# Mutating a minibinder against oxidized purine nucleoside triphosphate hydrolase

The target is oxidized purine nucleoside triphosphate hydrolase.

Target sequence: MHAGVSFSTRGEVMLSSKLLTLVLVVQPSRVLLGMKKRGFGAGKWNGFGGKVQPGEGIEDAARRELEEESGLTVDTLEKIGNIKFEFVGETQLLDVHIFRADAFNGEPTESEEMRPQWFDHDKIPFSQMWADDILWFPLMFQKKKFLGYFKFQGHDVILSHTLEEVQEL

Starting binder: MKTPEEILREIMFRLMLREFRRLLRQGQLIQAENIVAIMRAQFNGTEETRRGTEEALEELRRALGRR

The predicted pose of the binder on its target:
């Protein structure tokens, strides 16, 4: 079902958006990623996240998805970015809200969705991640905030993008 | 002596350069260009990173000329 296509005041086709979260757990020398085991993005390493449910706050969704997928809980999440993703031939725009956690409770635990693994910074597997990640991970590590828009053809090719450092989100 | 921030920055530059070259070998020139643009814009604070970025730009130009 292709629900939610609308038009802008400029005559552009407005895609319906799906609100999602992404959490990166970052320590001084390493980052936690998960191998996506099934579904959208399967076979790629990623941060932890998913859809925001109706009536759910975005940060609450980020905490819930992190725990569901990794077993970890966090007291503090820092909002660091917002990237929108368009996929050629799809009517849904993914509106991804990105958070950083510098501290956590618990131990990383494999779930049905994700297999967590720590990666030293010099071993981050960018070739097995979504192609945009290497473009904004440097901003994340520098504790900068960003806005982005990426247009993909399929899951591996960025046709065009914008990525802008901002002072606030 | 380098700060932890400088070390991380060097690590990220090396990973970006490695990924850039992998993409060139695979003929993914748009993706390679995205990476070198970030290298140029955000990793220009040392002679080593400036030189590495200029080398990458030359590699990209050669790949584009072959296409």
């Amino acid at each position: 079902m292709h629900a939610g296509v609308s038009f802008s005041t400029r005559g552009e086709v407005m895609l319906s958006s799906k609100l999602l979260t992404l959490v990166l757990v970052v320590q001084p020398s390493r980052v936690l990623l998960g191998m996506k085991k099934r579904g959208f993005g399967a076979g790629k390493w990623n941060g932890f996240g998913g859809k925001v449910q109706p009536g759910e706050g975005i940060e609450d969704a980020a905490r819930r998805e992190l725990e569901e997928e990794s077993g970890l809980t966090v007291d503090t999440l820092e909002k660091i970015g917002n990237i929108k993703f368009e996929f050629v031939g799809e009517t849904q725009l993914l509106d991804v809200h990105i958070f950083r956690a510098d501290a956590f409770n618990g131990e990383p635990t494999e779930s049905e969705e994700m297999r967590p693994q720590w990666f030293d910074h010099d071993k981050i597997p960018f070739s097995q991640m979504w192609a945009d990640d290497i473009l904004w991970f440097p901003l994340m590590f520098q504790k900068k905030k960003f806005l982005g828009y990426f247009k993909f053809q399929g899951h591996d090719v960025i046709l065009s993008h914008t990525l802008e450092e901002v002072q606030e989100l | 002596m380098k700060t932890p921030e400088e070390i991380l920055r060097e690590i990220m530059f090396r990973l970006m350069l490695r990924e850039f070259r992998r993409l060139l070998r695979q003929g993914q020139l748009i993706q390679a260009e995205n990476i070198v643009a970030i290298m140029r814009a955000q990793f220009n604070g040392t002679e080593e990173t400036r030189r590495g970025t200029e080398e990458a730009l030359e590699e990209l130009r050669r790949a584009l000329g072959r296409r």

All structures and outcomes here are computational predictions, not experimental measurements.

## 1. N34→L and Q42→H

With binder mutations N34→L and Q42→H, predicted affinity is far lower than for the baseline, the starting design. L34 keeps the contacts with target L135 and H161 and adds I158, while H42 loses glutamine's faint contact with target L139 and Q142. These small shifts do not explain the drop, and neither mutation is kept.

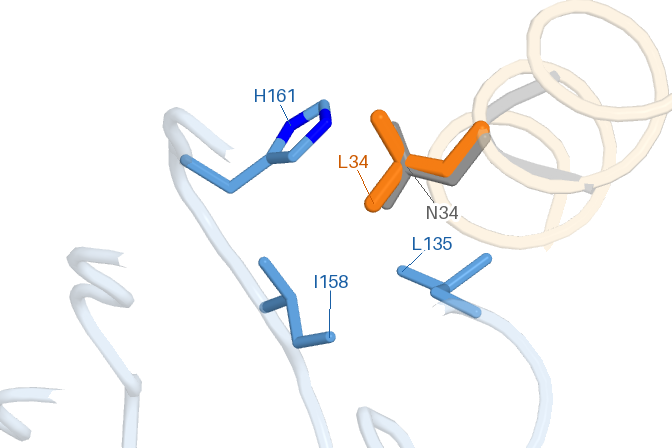
N34→L, with the old side chain gray, the new one orange, and target L135, I158 and H161 blue. Throughout, dashed lines are the polar contacts of just the one model drawn; some don't hold up in repeat predictions, and the text doesn't count them.

## 2. E5→D and L15→Q

The E5→D, L15→Q variant is predicted to behave like the baseline, which stays. Binder position 5 has no stable target contact either way. Q15 still rests on target D122 and F126 and adds a hydrogen bond to the I124 backbone, which may offset the cost of burying a polar group.

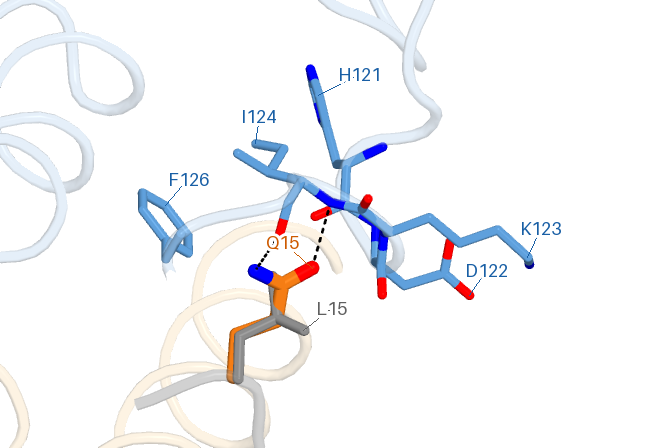
L15→Q beside target D122, I124 and F126.

## 3. L8→M

Swap in L8→M and the design is expected to bind much like the baseline. Methionine, also nonpolar and similar in size, takes leucine's place against target H121 and F141. Binder Q42 settles onto target L139 without evident benefit, and L8 stays.

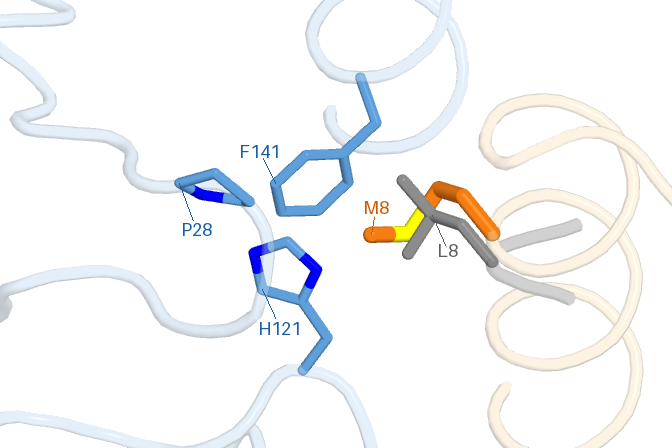
L8→M near target P28, H121 and F141.

## 4. L8→W

Modelled binding deteriorates sharply after L8→W, so it is dropped. Tryptophan retains target H121 and F141 and extends to P138 and Q142. Touching more surface need not mean fitting better: the rigid ring may be too bulky here.

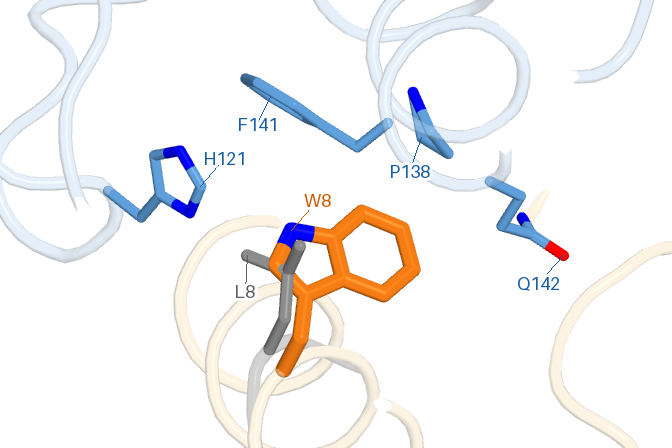
L8→W among target H121, P138, F141 and Q142.

## 5. M12→L and L15→K

In the M12→L, L15→K variant, predicted recognition of the target is far poorer, and both are discarded. In the baseline, M12 lies against target F126, P138 and F141, and L15 against target D122 and F126. The variant cannot be placed reliably. Branching at 12 or charge at 15 could disrupt this largely nonpolar patch.

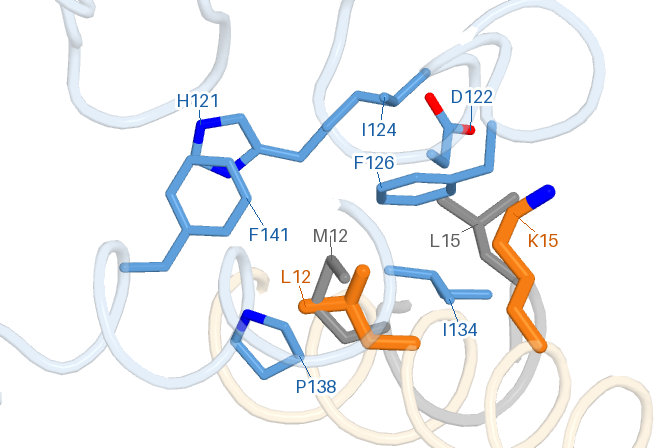
M12→L and L15→K with target D122, F126, P138 and F141.

## 6. L15→F and F43→Y

For L15→F with F43→Y, computed affinity is far below the baseline, and neither is kept. F15 adds target K123 and I124 to its contacts, and Y43 remains on target P138. Binder N34 gains a hydrogen bond to target H161, but binder I11 leaves target H121, and binder E19 and R22 leave target S127. The ring at 15 may displace the first helix, though Y43 could share the blame.

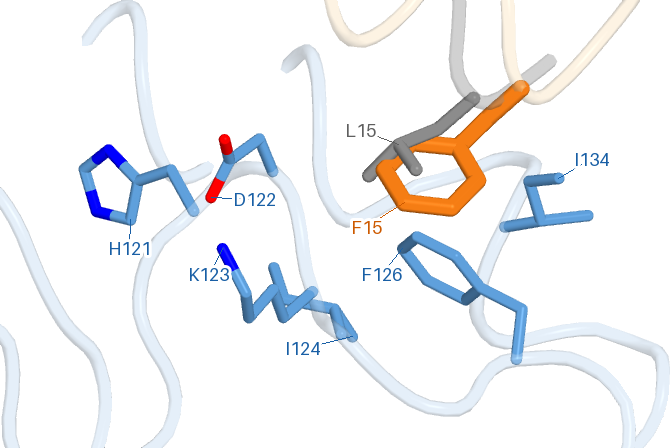
L15→F beside target D122, K123, I124 and F126.

## 7. M12→A and E19→Y

The M12→A, E19→Y variant is modelled as a severely compromised binder and is set aside. No dependable bound structure emerges. Alanine removes most of the side chain that meets target F126, P138 and F141, while tyrosine puts a ring where E19 meets target S127 and I134. Either could be responsible.

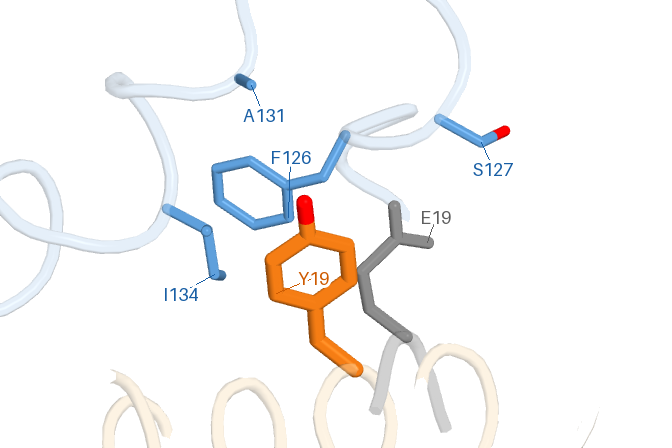
E19→Y with target F126, S127, A131 and I134.

## 8. M16→F

Swap in M16→F and the predicted binding ends up far weaker, so M16 stays. Methionine leans on target I134, whereas the phenylalanine variant finds no reliable placement. There may be no room for a rigid ring.

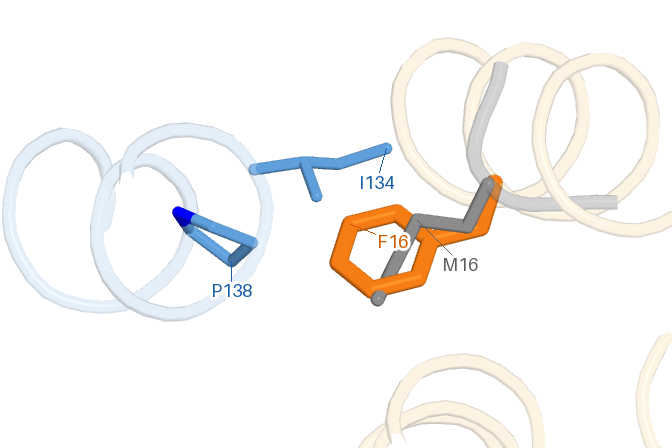
M16→F with target I134 and P138.

## 9. M16→L

Computed binding deteriorates greatly after M16→L, which is rejected. L16 still meets target I134, but binder M12 slips from target F126 and P138 toward H121, and binder L15 also loses F126. New contacts from binder N34 and Q42 to target H161 and L139, respectively, do not compensate. Both replacements at 16 suggest a need for methionine's flexible, unbranched shape.

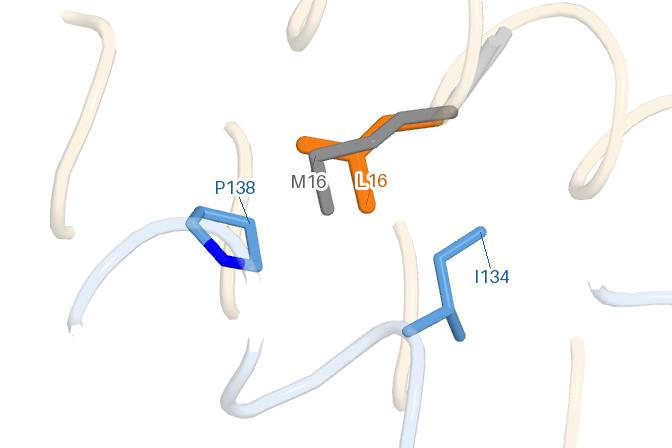
M16→L near target I134 and P138.

## 10. N34→H

In the N34→H variant, predicted recognition is better, and this becomes the baseline. On the binder's second helix, histidine keeps target L135 and H161, adds packing against I158, and hydrogen-bonds to H161 and the I158 backbone. Leucine also reaches I158 in variant 1 but cannot make these bonds. A polar ring plausibly suits the target's strands better, although Q42→H clouds that comparison.

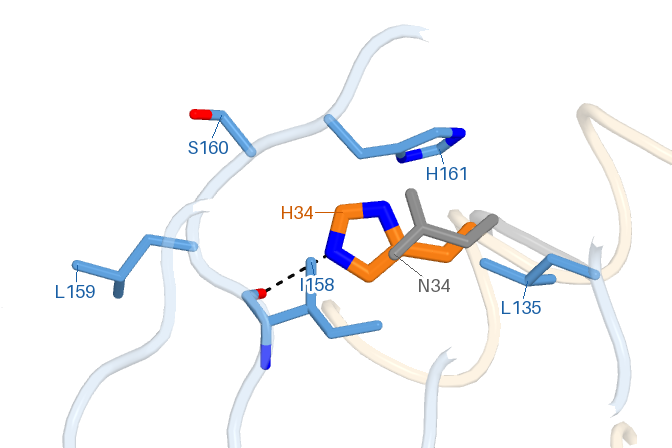
N34→H beside target L135, I158, S160 and H161.

## 11. R9→Y and Q31→Y

With R9→Y and Q31→Y, predicted affinity is far lower than the baseline's, and both are dropped. Y9 only grazes target Q142, to which arginine hydrogen-bonds. Y31 moves to target A131, giving up V157, I158 and the bond to the I158 backbone. Either lost polar anchor could account for the decline.

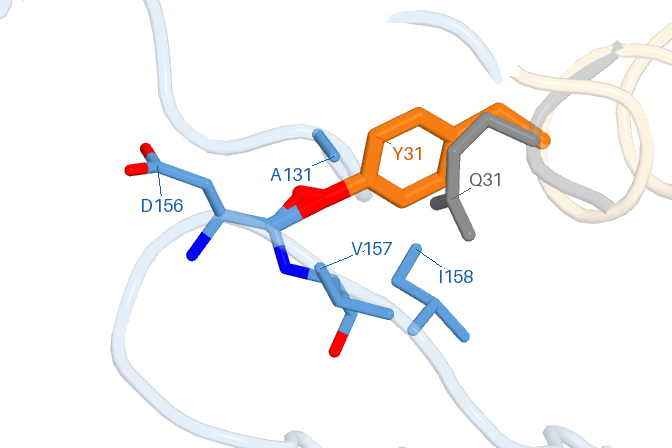
Q31→Y with target A131, V157 and I158.

## 12. L8→M

On the H34 baseline, L8→M behaves as an equivalent binder in the prediction. Both side chains sit against target H121 and F141, and leucine is retained.

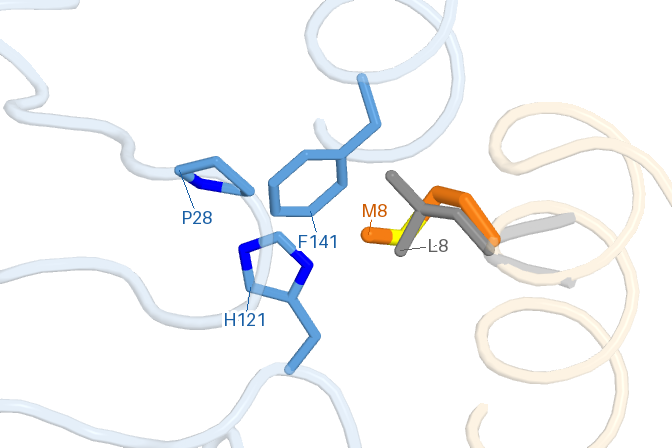
L8→M beside target P28, H121 and F141.

## 13. F43→Y

Swap in F43→Y alone and the design is expected to bind more weakly, so F43 stays. This binder loop residue goes from resting on target P138 to merely brushing P138 and Q142. Tyrosine keeps the proline contact in variant 6, which also fares poorly, so the added hydroxyl may carry a cost beyond lost packing.

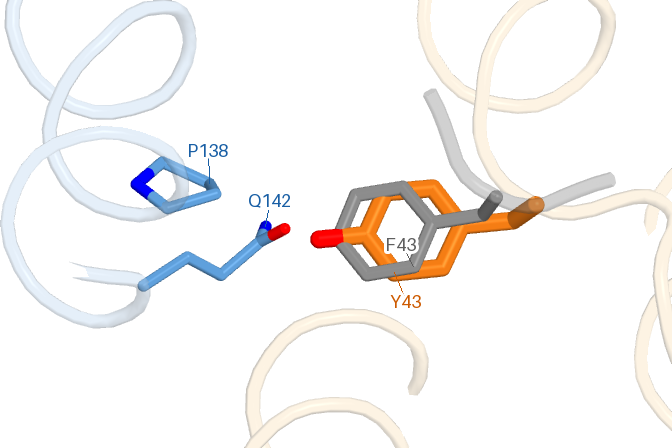
F43→Y near target P138 and Q142.

## 14. Q31→N and Q42→L

Modelled binding improves after Q31→N and Q42→L, and both join the baseline. The shorter N31 gives up packing on target V157 and I158 but hydrogen-bonds to the backbone of D156 as well as I158. L42 keeps the contact with target L139, now leucine against leucine. Binder I30 also gains target V157, and binder H34 gains target S160. Both changes make chemical sense, but their contributions cannot be separated.

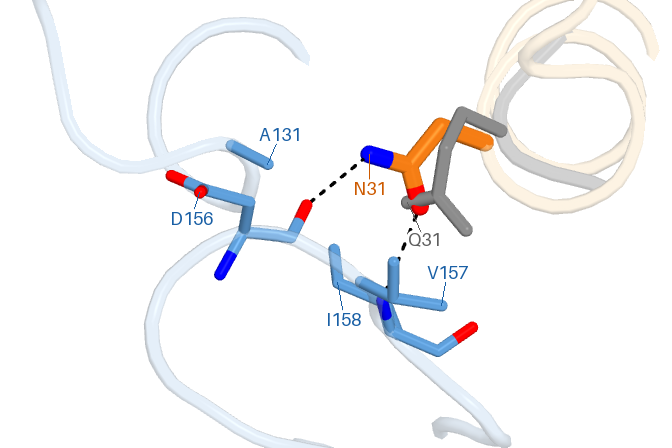
Q31→N beside target D156, V157 and I158.

## 15. L8→M

With L8→M on this new baseline, predicted recognition is intact but no better. Target H121 and F141 remain its partners, and the mutation is not adopted.

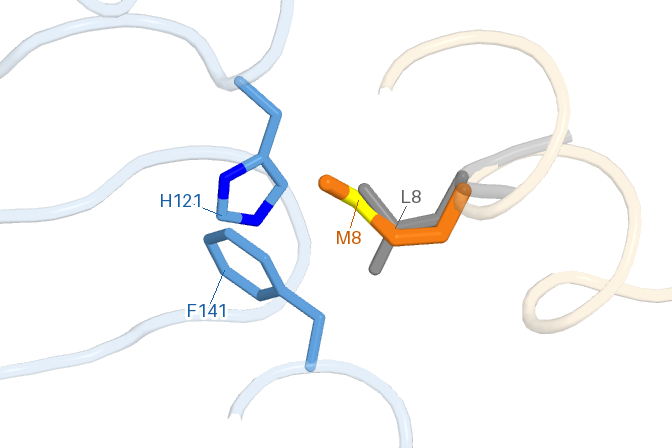
L8→M with target H121 and F141.

## 16. R18→K and L64→Q

For R18→K with L64→Q, computed affinity is similar to the baseline's, and neither is carried forward. K18 loses only a glancing contact with target D122. Position 64, on the binder's third helix, has no lasting target contact before or after.

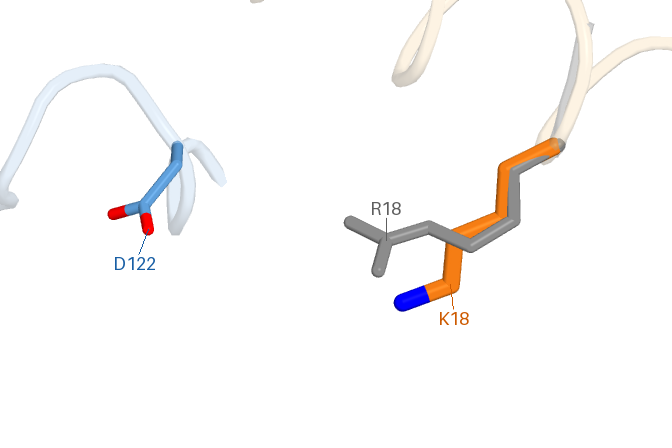
R18→K with target D122.

## 17. L8→F and R22→K

The L8→F, R22→K variant is predicted to be a compromised binder, so the baseline stands. F8 keeps target H121 and F141, while K22 hardly reaches target S127, where arginine rests. A penalty for the ring would echo L8→W, but the shorter lysine may also contribute.

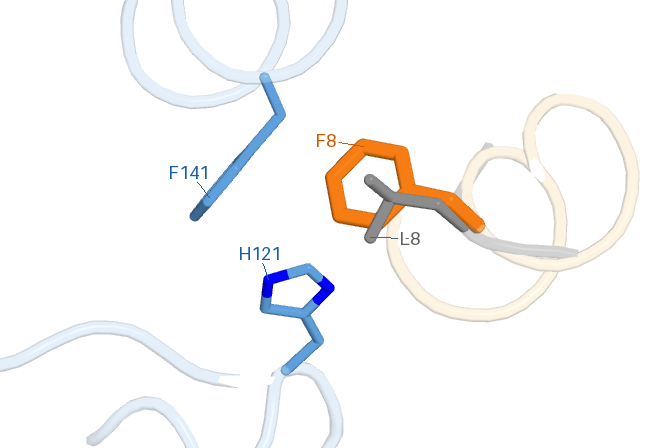
L8→F beside target H121 and F141.

## The resulting design

The best design is variant 14, which carries Q31→N, N34→H and Q42→L. It is predicted to bind far better than the start, with a confidently modelled interface.

Final binder: MKTPEEILREIMFRLMLREFRRLLRQGQLINAEHIVAIMRALFNGTEETRRGTEEALEELRRALGRR

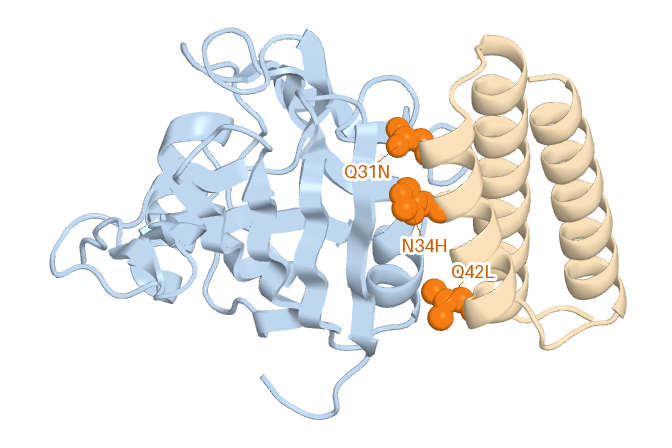
The final complex, with the target pale blue, the binder pale orange and the side chains that differ from the start as orange spheres.

## What the predictions favor

Along the target's D156 to H161 segment, the predictions favor compact polar side chains that hydrogen-bond to the backbone: histidine at binder position 34 and asparagine at 31, the latter tested only alongside L42. Nonpolar binder residues surround them, with I30 on target V157, I35 and I38 on target L135, L42 on target L139, and F43 on target P138.

On the binder's first helix, they favor keeping the existing fit. Position 8 takes leucine or methionine against target H121 and F141, and position 16 prefers methionine against target I134. Position 15 tolerates glutamine in place of leucine. Paired mutations suggest, less firmly, preserving M12 on target F126 and F141, R9 on target Q142, and R22 on target S127.

The predictions disfavor tryptophan at 8, phenylalanine or leucine at 16, and tyrosine at 43. Every variant that introduces phenylalanine, tyrosine or tryptophan fares worse, so this surface appears to reward matching shape and well-placed hydrogen bonds over added aromatic bulk.